Scientist: The surface our binder covers on this mRNA interferase is one face of a helix plus the neighbouring loops, a mix of aromatic, aliphatic and charged side chains. Here are the sequences.

Target: MCKRGDIYYVDFGEKAGSEQGGVRPALMVSNNKANKHSPVVTVIPLSARVWKKKYLPTHVQIPLKKSSGLNKPSMALAEQVETLDKTRLGERIGEVLDDMVMEQITVALQIQIGAYAEYN

Starting binder: MFKEEYTEEELEALSSKLDHLAYVYERKSRRIDRTVGDPEEAEKQKKEVLKEALESFLEFYNEEFDTDVPVEVNLD

Backbone model:
């Protein structure tokens, strides 16, 4: 069963503009009750750190030491959160191992969806 | 070593990261208050969360600016 915090390969296909396309690692962020019972899951694409132009509050660093399966330091792009059918999940390659990282992911998602007035 | 000067954009990044981690602290602190009955134990756990949040900030700082500021935080 897929779990919140798991990292999978996902084929995001072709994307426009600043969106991340292609086959990329993705972080599972849907809750585990939904992961157990729903045909769909929610993921955030992970990107290599070469994109350091500007910090966004929806970006969360994922250090290699705080995860498994990644071969590069990575950044979760919560503003690019997506819902996928489970059949689009590729190979599970690892997971986030640190609670503080996952809590930062939660806050980044809340910022993206407008939960904090100071970002509106 | 901490940098001596920052651009406006760098200061915005630092401020934004601190705000982010403050929300993380508030979320975990409220969870501790709901689930830990002993006030002394709850305070101890909240100090640990604050330590972890400050260490996460220093890790962010070092990564963002390629510095080697010591990350270990002591709240005693």
């Amino acid at each position: 069963m897929c779990k919140r915090g798991d990292i999978y390969y996902v084929d995001f296909g072709e994307k426009a503009g600043s969106e991340q396309g292609g086959v990329r690692p993705a972080l599972m962020v849907s809750n585990n009750k939904a992961n157990k019972h729903s045909p769909v899951v929610t993921v955030i694409p992970l990107s290599a750190r070469v994109w350091k132009k500007k910090y966004l509050p929806t970006h969360v660093q994922i250090p290699l030491k705080k995860s498994s399966g990644l071969n590069k330091p990575s950044m979760a792009l919560a503003e690019q959160v997506e819902t996928l059918d489970k059949t689009r999940l590729g190979e599970r390659i690892g997971e986030v191992l640190d609670d503080m990282v996952m809590e930062q992911i939660t806050v980044a998602l809340q910022i993206q969806i407008g939960a904090y007035a100071e970002y509106n | 070593m901490f940098k001596e000067e920052y651009t406006e954009e760098e200061l915005e990044a630092l401020s934004s990261k601190l705000d982010h981690l403050a929300y993380v602290y508030e979320r975990k602190s409220r969870r501790i208050d709901r689930t830990v009955g002993d006030p002394e134990e709850a305070e101890k756990q909240k100090k640990e969360v604050l330590k972890e949040a400050l260490e996460s900030f220093l890790e962010f700082y070092n990564e963002e600016f390629d510095t080697d500021v010591p990350v270990e935080v002591n709240l005693d």

How do the two meet?

Colleague: Every structure and binding effect here is computed, not measured. The binder's first helix lays His20, Tyr23 and Val24 against the target helix around Gln104 and Val107, while Arg27, Lys28 and Arg31 pair with the target's Asp99 and Glu103. Its second helix reaches the target loops, including Tyr55 and Lys66. We compare each design with the baseline, the best one so far.

Scientist: Which direction does binding move with S56E?

Colleague: Sharply downward, in the prediction. Ser56, in the binder's second helix, only grazes the target's Met100 and Gln104. Glutamate lies against target Pro63 instead, with the binder in a different pose. The longer, charged side chain may not fit the original arrangement.

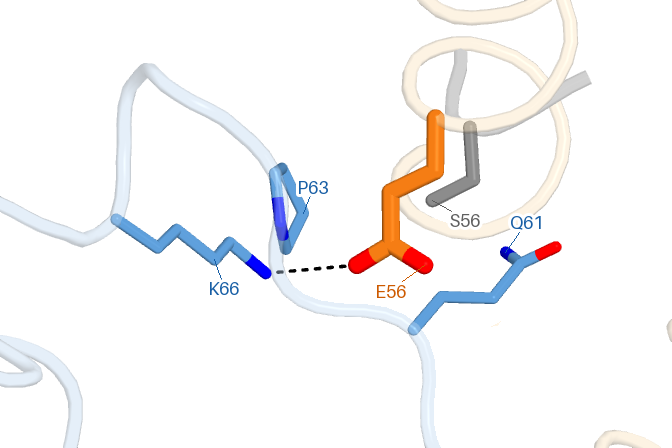
S56E near target Gln61, Pro63 and Lys66, the old binder laid onto the new pose, with the old side chain gray, the new one orange and target residues blue. Dashes in these pictures mark polar contacts in a single prediction; a bond that most other predictions lack is treated as absent in the text.

Scientist: Is binding lower or higher after E64Y?

Colleague: Higher, as modelled. Glu64, in the second helix, hardly reaches the target's Gln61, whereas tyrosine rests against target Trp51 and Tyr55. Binder Ser16 also gains a hydrogen bond to target Tyr119. Binder His20, Tyr23 and Glu63 each lose a polar contact, but the aromatic packing seems to outweigh that. This design becomes the baseline.

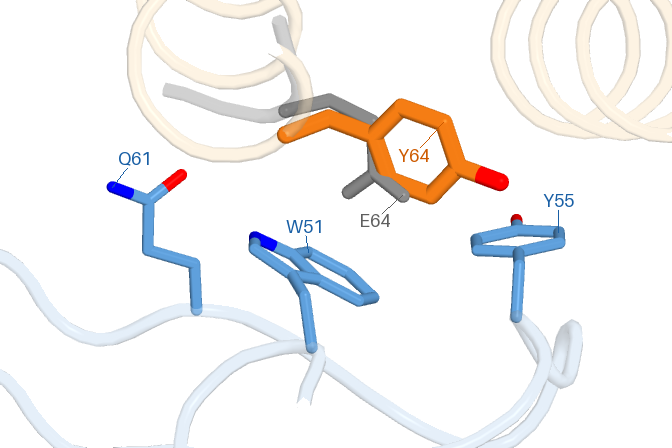
E64Y with target Trp51, Tyr55 and Gln61.

Scientist: With Tyr64 in place, is S56E favourable or unfavourable?

Colleague: Strongly unfavourable for predicted binding. The serine skims the target's Lys66, Met100 and Gln104. Glutamate meets target Gln61, with a backbone hydrogen bond, but again in a different pose. Both results suggest that a residue with little contact can still have little room to grow.

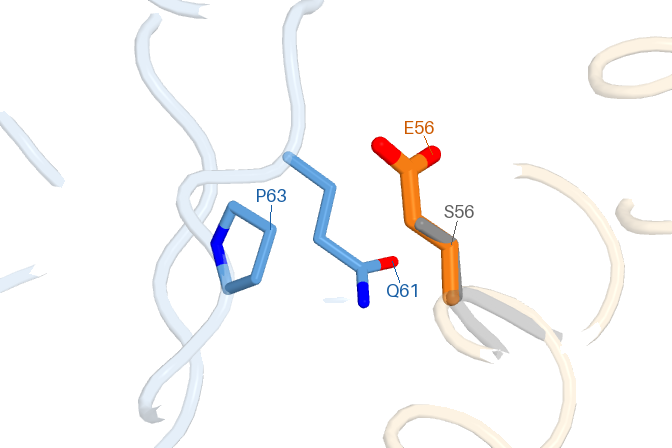
S56E near target Gln61 and Pro63, the old binder laid onto the new pose.

Scientist: Verdict on E59R?

Colleague: Predicted to be highly detrimental. Glu59, in the second helix, forms a salt bridge with the target's Lys66. With arginine, the binder cannot be placed reliably. Putting a positive charge near target Lys65 and Lys66 plausibly turns attraction into repulsion.

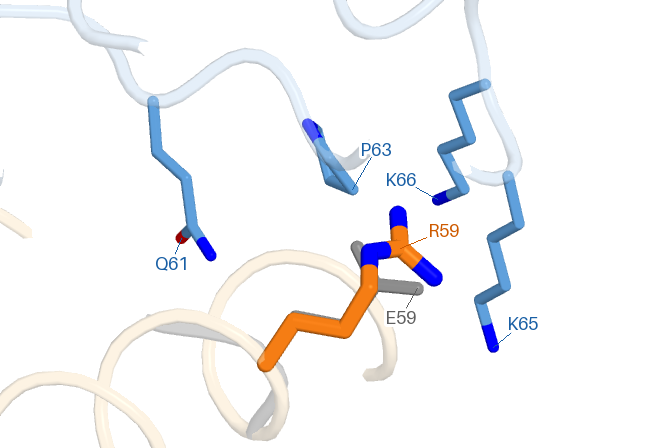
E59R laid onto the earlier design's pose, near target Gln61, Pro63, Lys65 and Lys66.

Scientist: Does the binder bind better with R31W?

Colleague: No, it is predicted to bind much worse. Arg31, in the first helix, makes a salt bridge with the target's Glu103, and tryptophan can only lean against that acid. The pose shifts, and binder Lys17 trades its hydrogen bond to target Gln104 for one to Gln61. This acidic patch appears to prefer a positive partner.

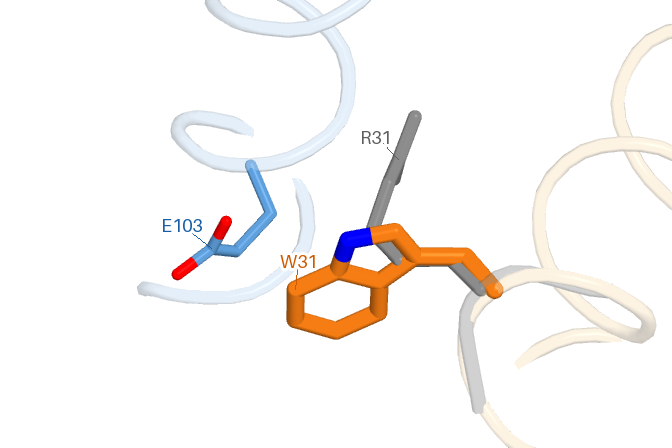
R31W beside target Glu103, the old binder laid onto the new pose.

Scientist: I'm thinking about Y23F. Worth it?

Colleague: Probably not; binding is predicted to fall steeply. Tyr23, in the first helix, sits against the target's Val107 and Tyr116. Phenylalanine meets target Pro57 and Tyr119 in a different pose. Only a hydroxyl is removed, and it has no hydrogen bond to the target in this baseline, so the contacts don't explain the loss.

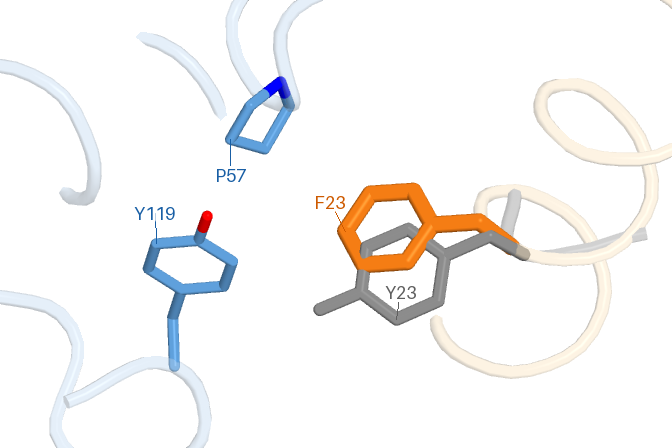
Y23F near target Pro57 and Tyr119, the old binder laid onto the new pose.

Scientist: Which way does binding go with K28F?

Colleague: Downward, by the prediction. Lys28, in the first helix, pairs with the target's Asp99 and touches Glu103. Phenylalanine touches both, plus Met100, but cannot form a salt bridge. Binder Glu59 also loses its pairing with target Lys66. Extra nonpolar contact apparently doesn't repay the lost charge at this acidic site.

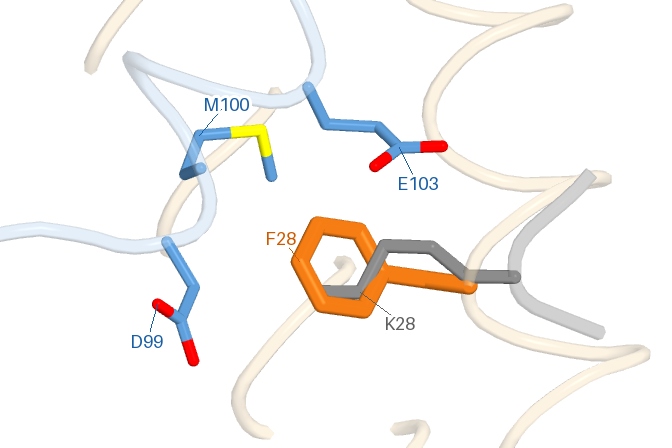
K28F with target Asp99, Met100 and Glu103.

Scientist: Is binding lower or higher after E59I?

Colleague: Neither; it is computed to be essentially the same. Isoleucine gives up the salt bridge to the target's Lys66 and just brushes Gln61 and Pro63. So that bridge looks dispensable, and arginine's problem is more likely the side chain it introduces. The baseline keeps Glu59.

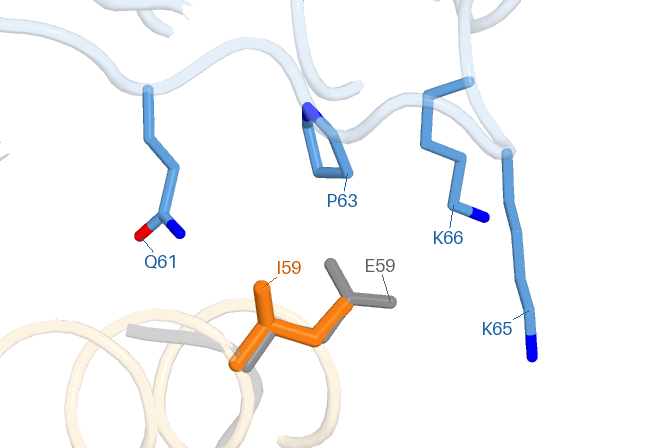
E59I near target Gln61, Pro63, Lys65 and Lys66.

Scientist: Would you call E59K favourable or unfavourable?

Colleague: Very unfavourable, as predicted binding goes. The bridge to the target's Lys66 is lost, and no dependable placement emerges. With acidic and neutral residues tolerated but both positive ones costly, repulsion from the target's lysines is the simplest reading.

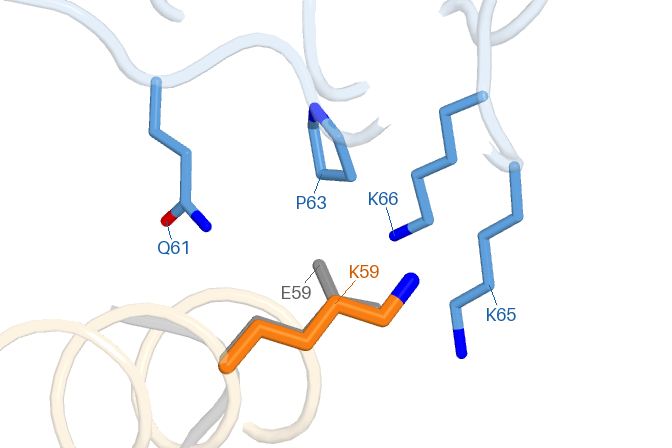
E59K laid onto the earlier design's pose, near target Gln61, Pro63, Lys65 and Lys66.

Scientist: Your verdict on F60L?

Colleague: Severely detrimental to modelled binding. Phe60, in the second helix, nestles against the target's Trp51 and Tyr55. With leucine, the binder's position becomes uncertain. Leucine is hydrophobic too, so the broad, flat ring may be what those aromatics need.

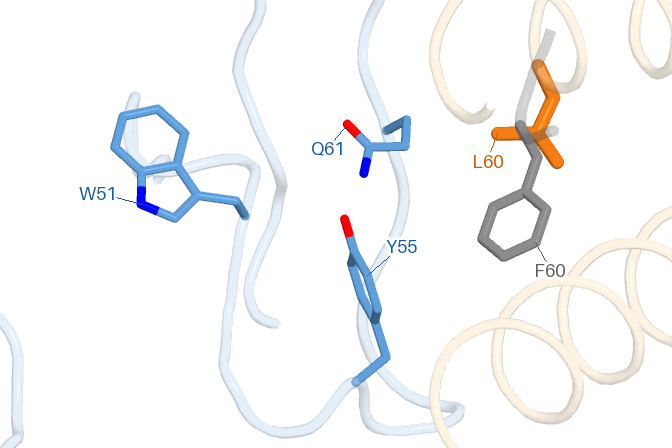
F60L with target Trp51, Tyr55 and Gln61.

Scientist: Does E52K make it bind better?

Colleague: No, about the same is expected. Glu52, in the second helix, makes only glancing contact with the target's Met100. Lysine lies more fully against it, and binder Lys28 now reaches it too. Neither residue at position 52 forms a salt bridge with the target, which may be why reversing the charge matters little. The baseline stays.

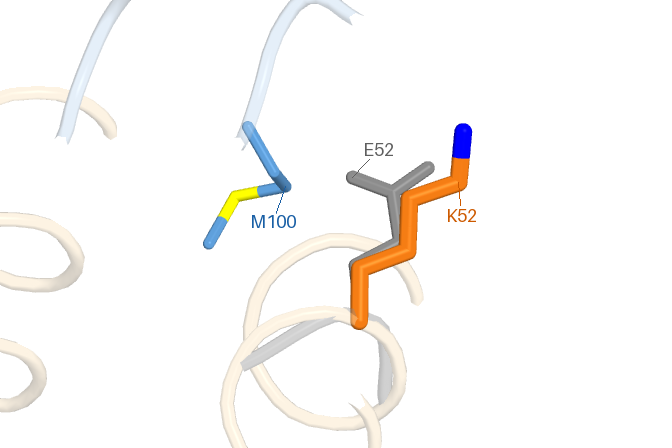
E52K beside target Met100.

Scientist: What about V24G? Is that worth it?

Colleague: Probably not, as a large drop in binding is predicted. Val24, in the first helix, fits among the target's Met100, Glu103, Gln104 and Val107. With glycine there is no trustworthy pose. Removing the side chain likely leaves a central hole, and glycine may also loosen the helix.

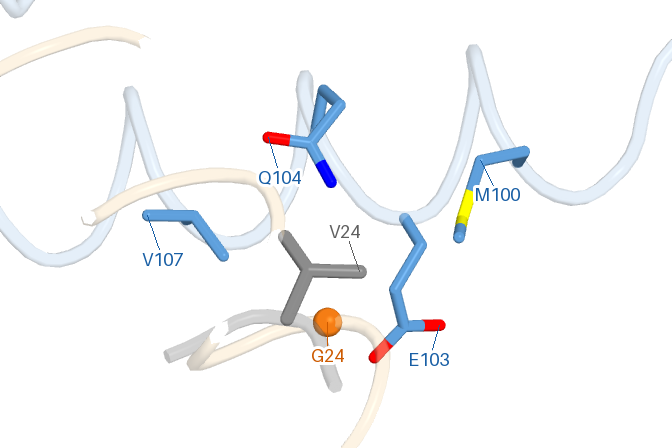
V24G with target Met100, Glu103, Gln104 and Val107.

Scientist: In which direction does A13D move binding?

Colleague: Far downward, according to the prediction. Ala13, early in the first helix, rests on the target's Tyr55. Aspartate forms a salt bridge with target Lys53, but in a different pose. A charge probably suits that close aromatic contact poorly, and a new bridge is no guarantee of a better interface.

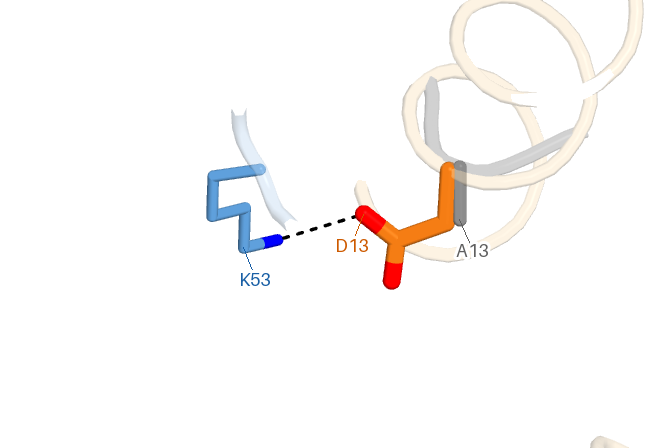
A13D near target Lys53, the old binder laid onto the new pose.

Scientist: After E63R, is binding lower or higher?

Colleague: Much lower, as computed. Glu63, in the second helix, lies against the target's Val50, Trp51 and Gln61. Arginine leaves the docking unresolved. These loops carry several positive residues, so repulsion is plausible, though arginine's length could matter too.

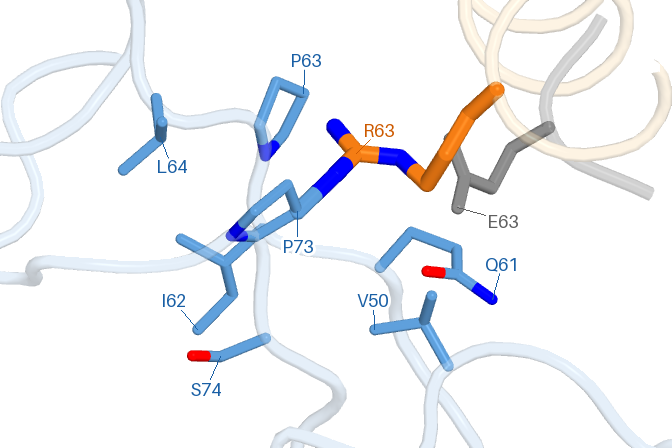
E63R among target residues including Val50, Gln61, Pro63 and Pro73.

Scientist: Is L21V favourable or unfavourable?

Colleague: Unfavourable for predicted binding. Leu21, in the first helix, presses against the target's Gln104, which the shorter valine scarcely reaches. Binder Glu63 also loses contact with target Trp51. The position seems to need leucine's reach.

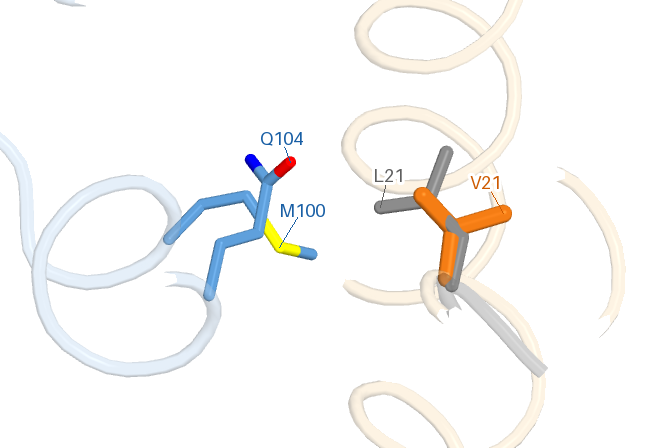
L21V with target Met100 and Gln104.

Scientist: And the verdict on L21W?

Colleague: Heavily detrimental, the prediction says. Tryptophan touches the target's Met100 as well as Gln104, but binder Lys17 and His20 both lose their hydrogen bonds to Gln104. His20 now meets target Pro57 and Ile111. The bulky ring probably displaces its neighbours, so leucine looks well sized between valine and tryptophan.

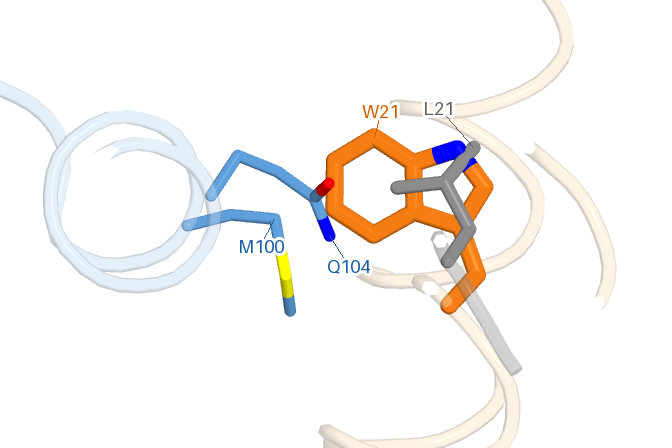
L21W with target Met100 and Gln104.

Scientist: Is binding any better with F60V?

Colleague: No, it is modelled as far worse. Valine still touches the target's Trp51 and picks up Gln61, but loses Tyr55. Binder Ser16 also loses its hydrogen bond to target Tyr119, though Tyr23 regains one to target Glu118. As with leucine, a smaller aliphatic side chain seems unable to replace the ring.

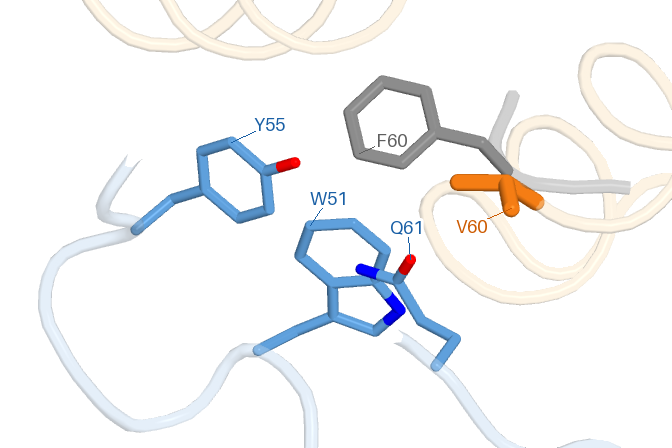
F60V with target Trp51, Tyr55 and Gln61.

Scientist: I'm wondering about S16I. Worth making?

Colleague: Probably, yes. A gain in binding is predicted. Ser16, in the first helix, touches the target's Tyr55 and hydrogen bonds to Tyr119. Isoleucine gives up that bond but covers both Tyr55 and Pro57, a nonpolar surface that likely suits it. Binder Glu12 also gains a salt bridge to target Lys54, and binder Tyr23 a hydrogen bond to target Glu118. This becomes the baseline, carrying Tyr64 and Ile16.

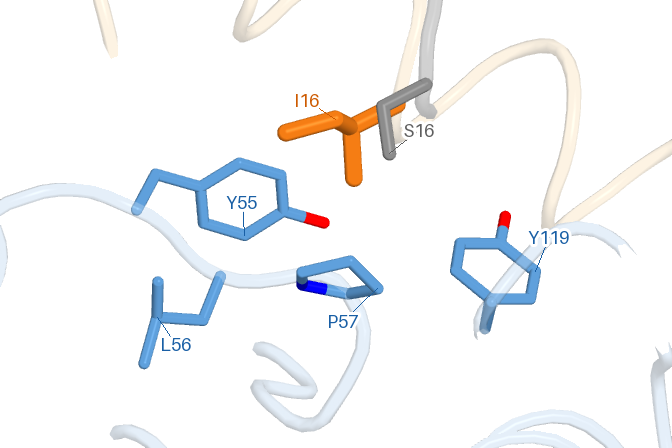
S16I with target Tyr55, Leu56, Pro57 and Tyr119.

Scientist: Where does binding go with H20Y?

Colleague: Steeply downward, in the model. His20, in the first helix, hydrogen bonds to the backbone of the target's Gln104 and contacts Gln104, Val107 and Ala108. Tyrosine keeps the bond but loses Ala108, and the links from binder Glu12 to target Lys54 and binder Tyr23 to target Glu118 disappear. The larger ring may seat less well here.

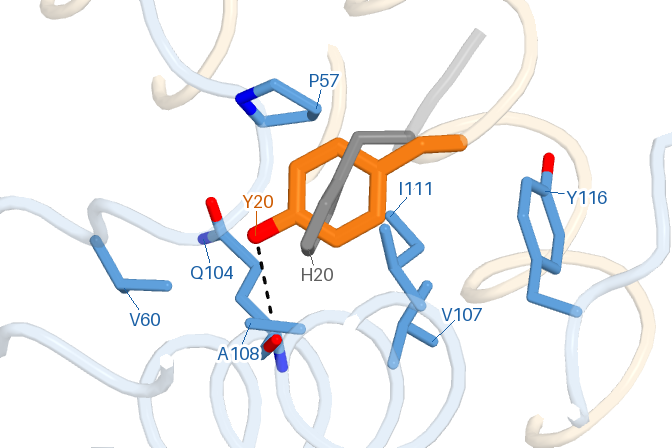
H20Y among target residues including Pro57, Gln104, Val107 and Ala108.

Scientist: So which design is best overall?

Colleague: The one with E64Y and S16I. Its predicted binding is far better than the starting design's, and its interface is modelled with confidence.

Final binder: MFKEEYTEEELEALSIKLDHLAYVYERKSRRIDRTVGDPEEAEKQKKEVLKEALESFLEFYNEYFDTDVPVEVNLD

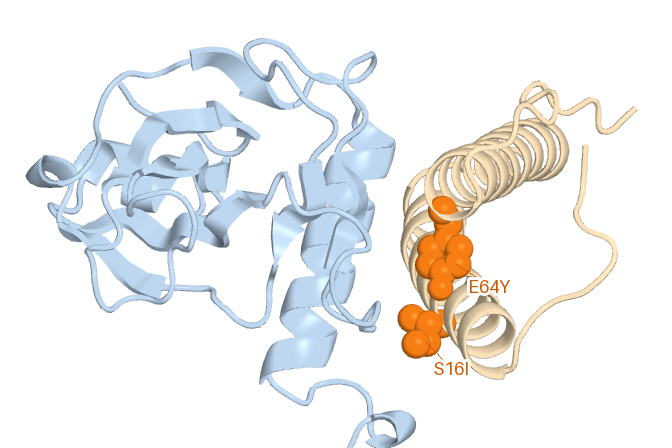
The whole final complex, with the target pale blue, the binder pale orange and the side chains that differ from the start as orange spheres.

Scientist: What does this target want from a binder?

Colleague: Against the target helix around Gln104 and Val107, the predictions favor a closely fitted core of binder His20, Leu21, Tyr23 and Val24. At the target's acidic Asp99 and Glu103, they favor positive side chains such as Lys28 and Arg31. The target's Trp51, Tyr55 and Pro57 suit nonpolar cover: aromatic rings at binder positions 60 and 64, isoleucine at 16 and a small alanine at 13. Binder position 52 tolerates either charge, and 59 can be acidic or neutral.

The predictions argue against positive residues at binder positions 59 and 63, acids at 13 and 56, and aromatics in place of the basic residues at 28 and 31. They also disfavor shrinking 21, 24 or 60, enlarging 20 or 21, and removing the hydroxyl of Tyr23.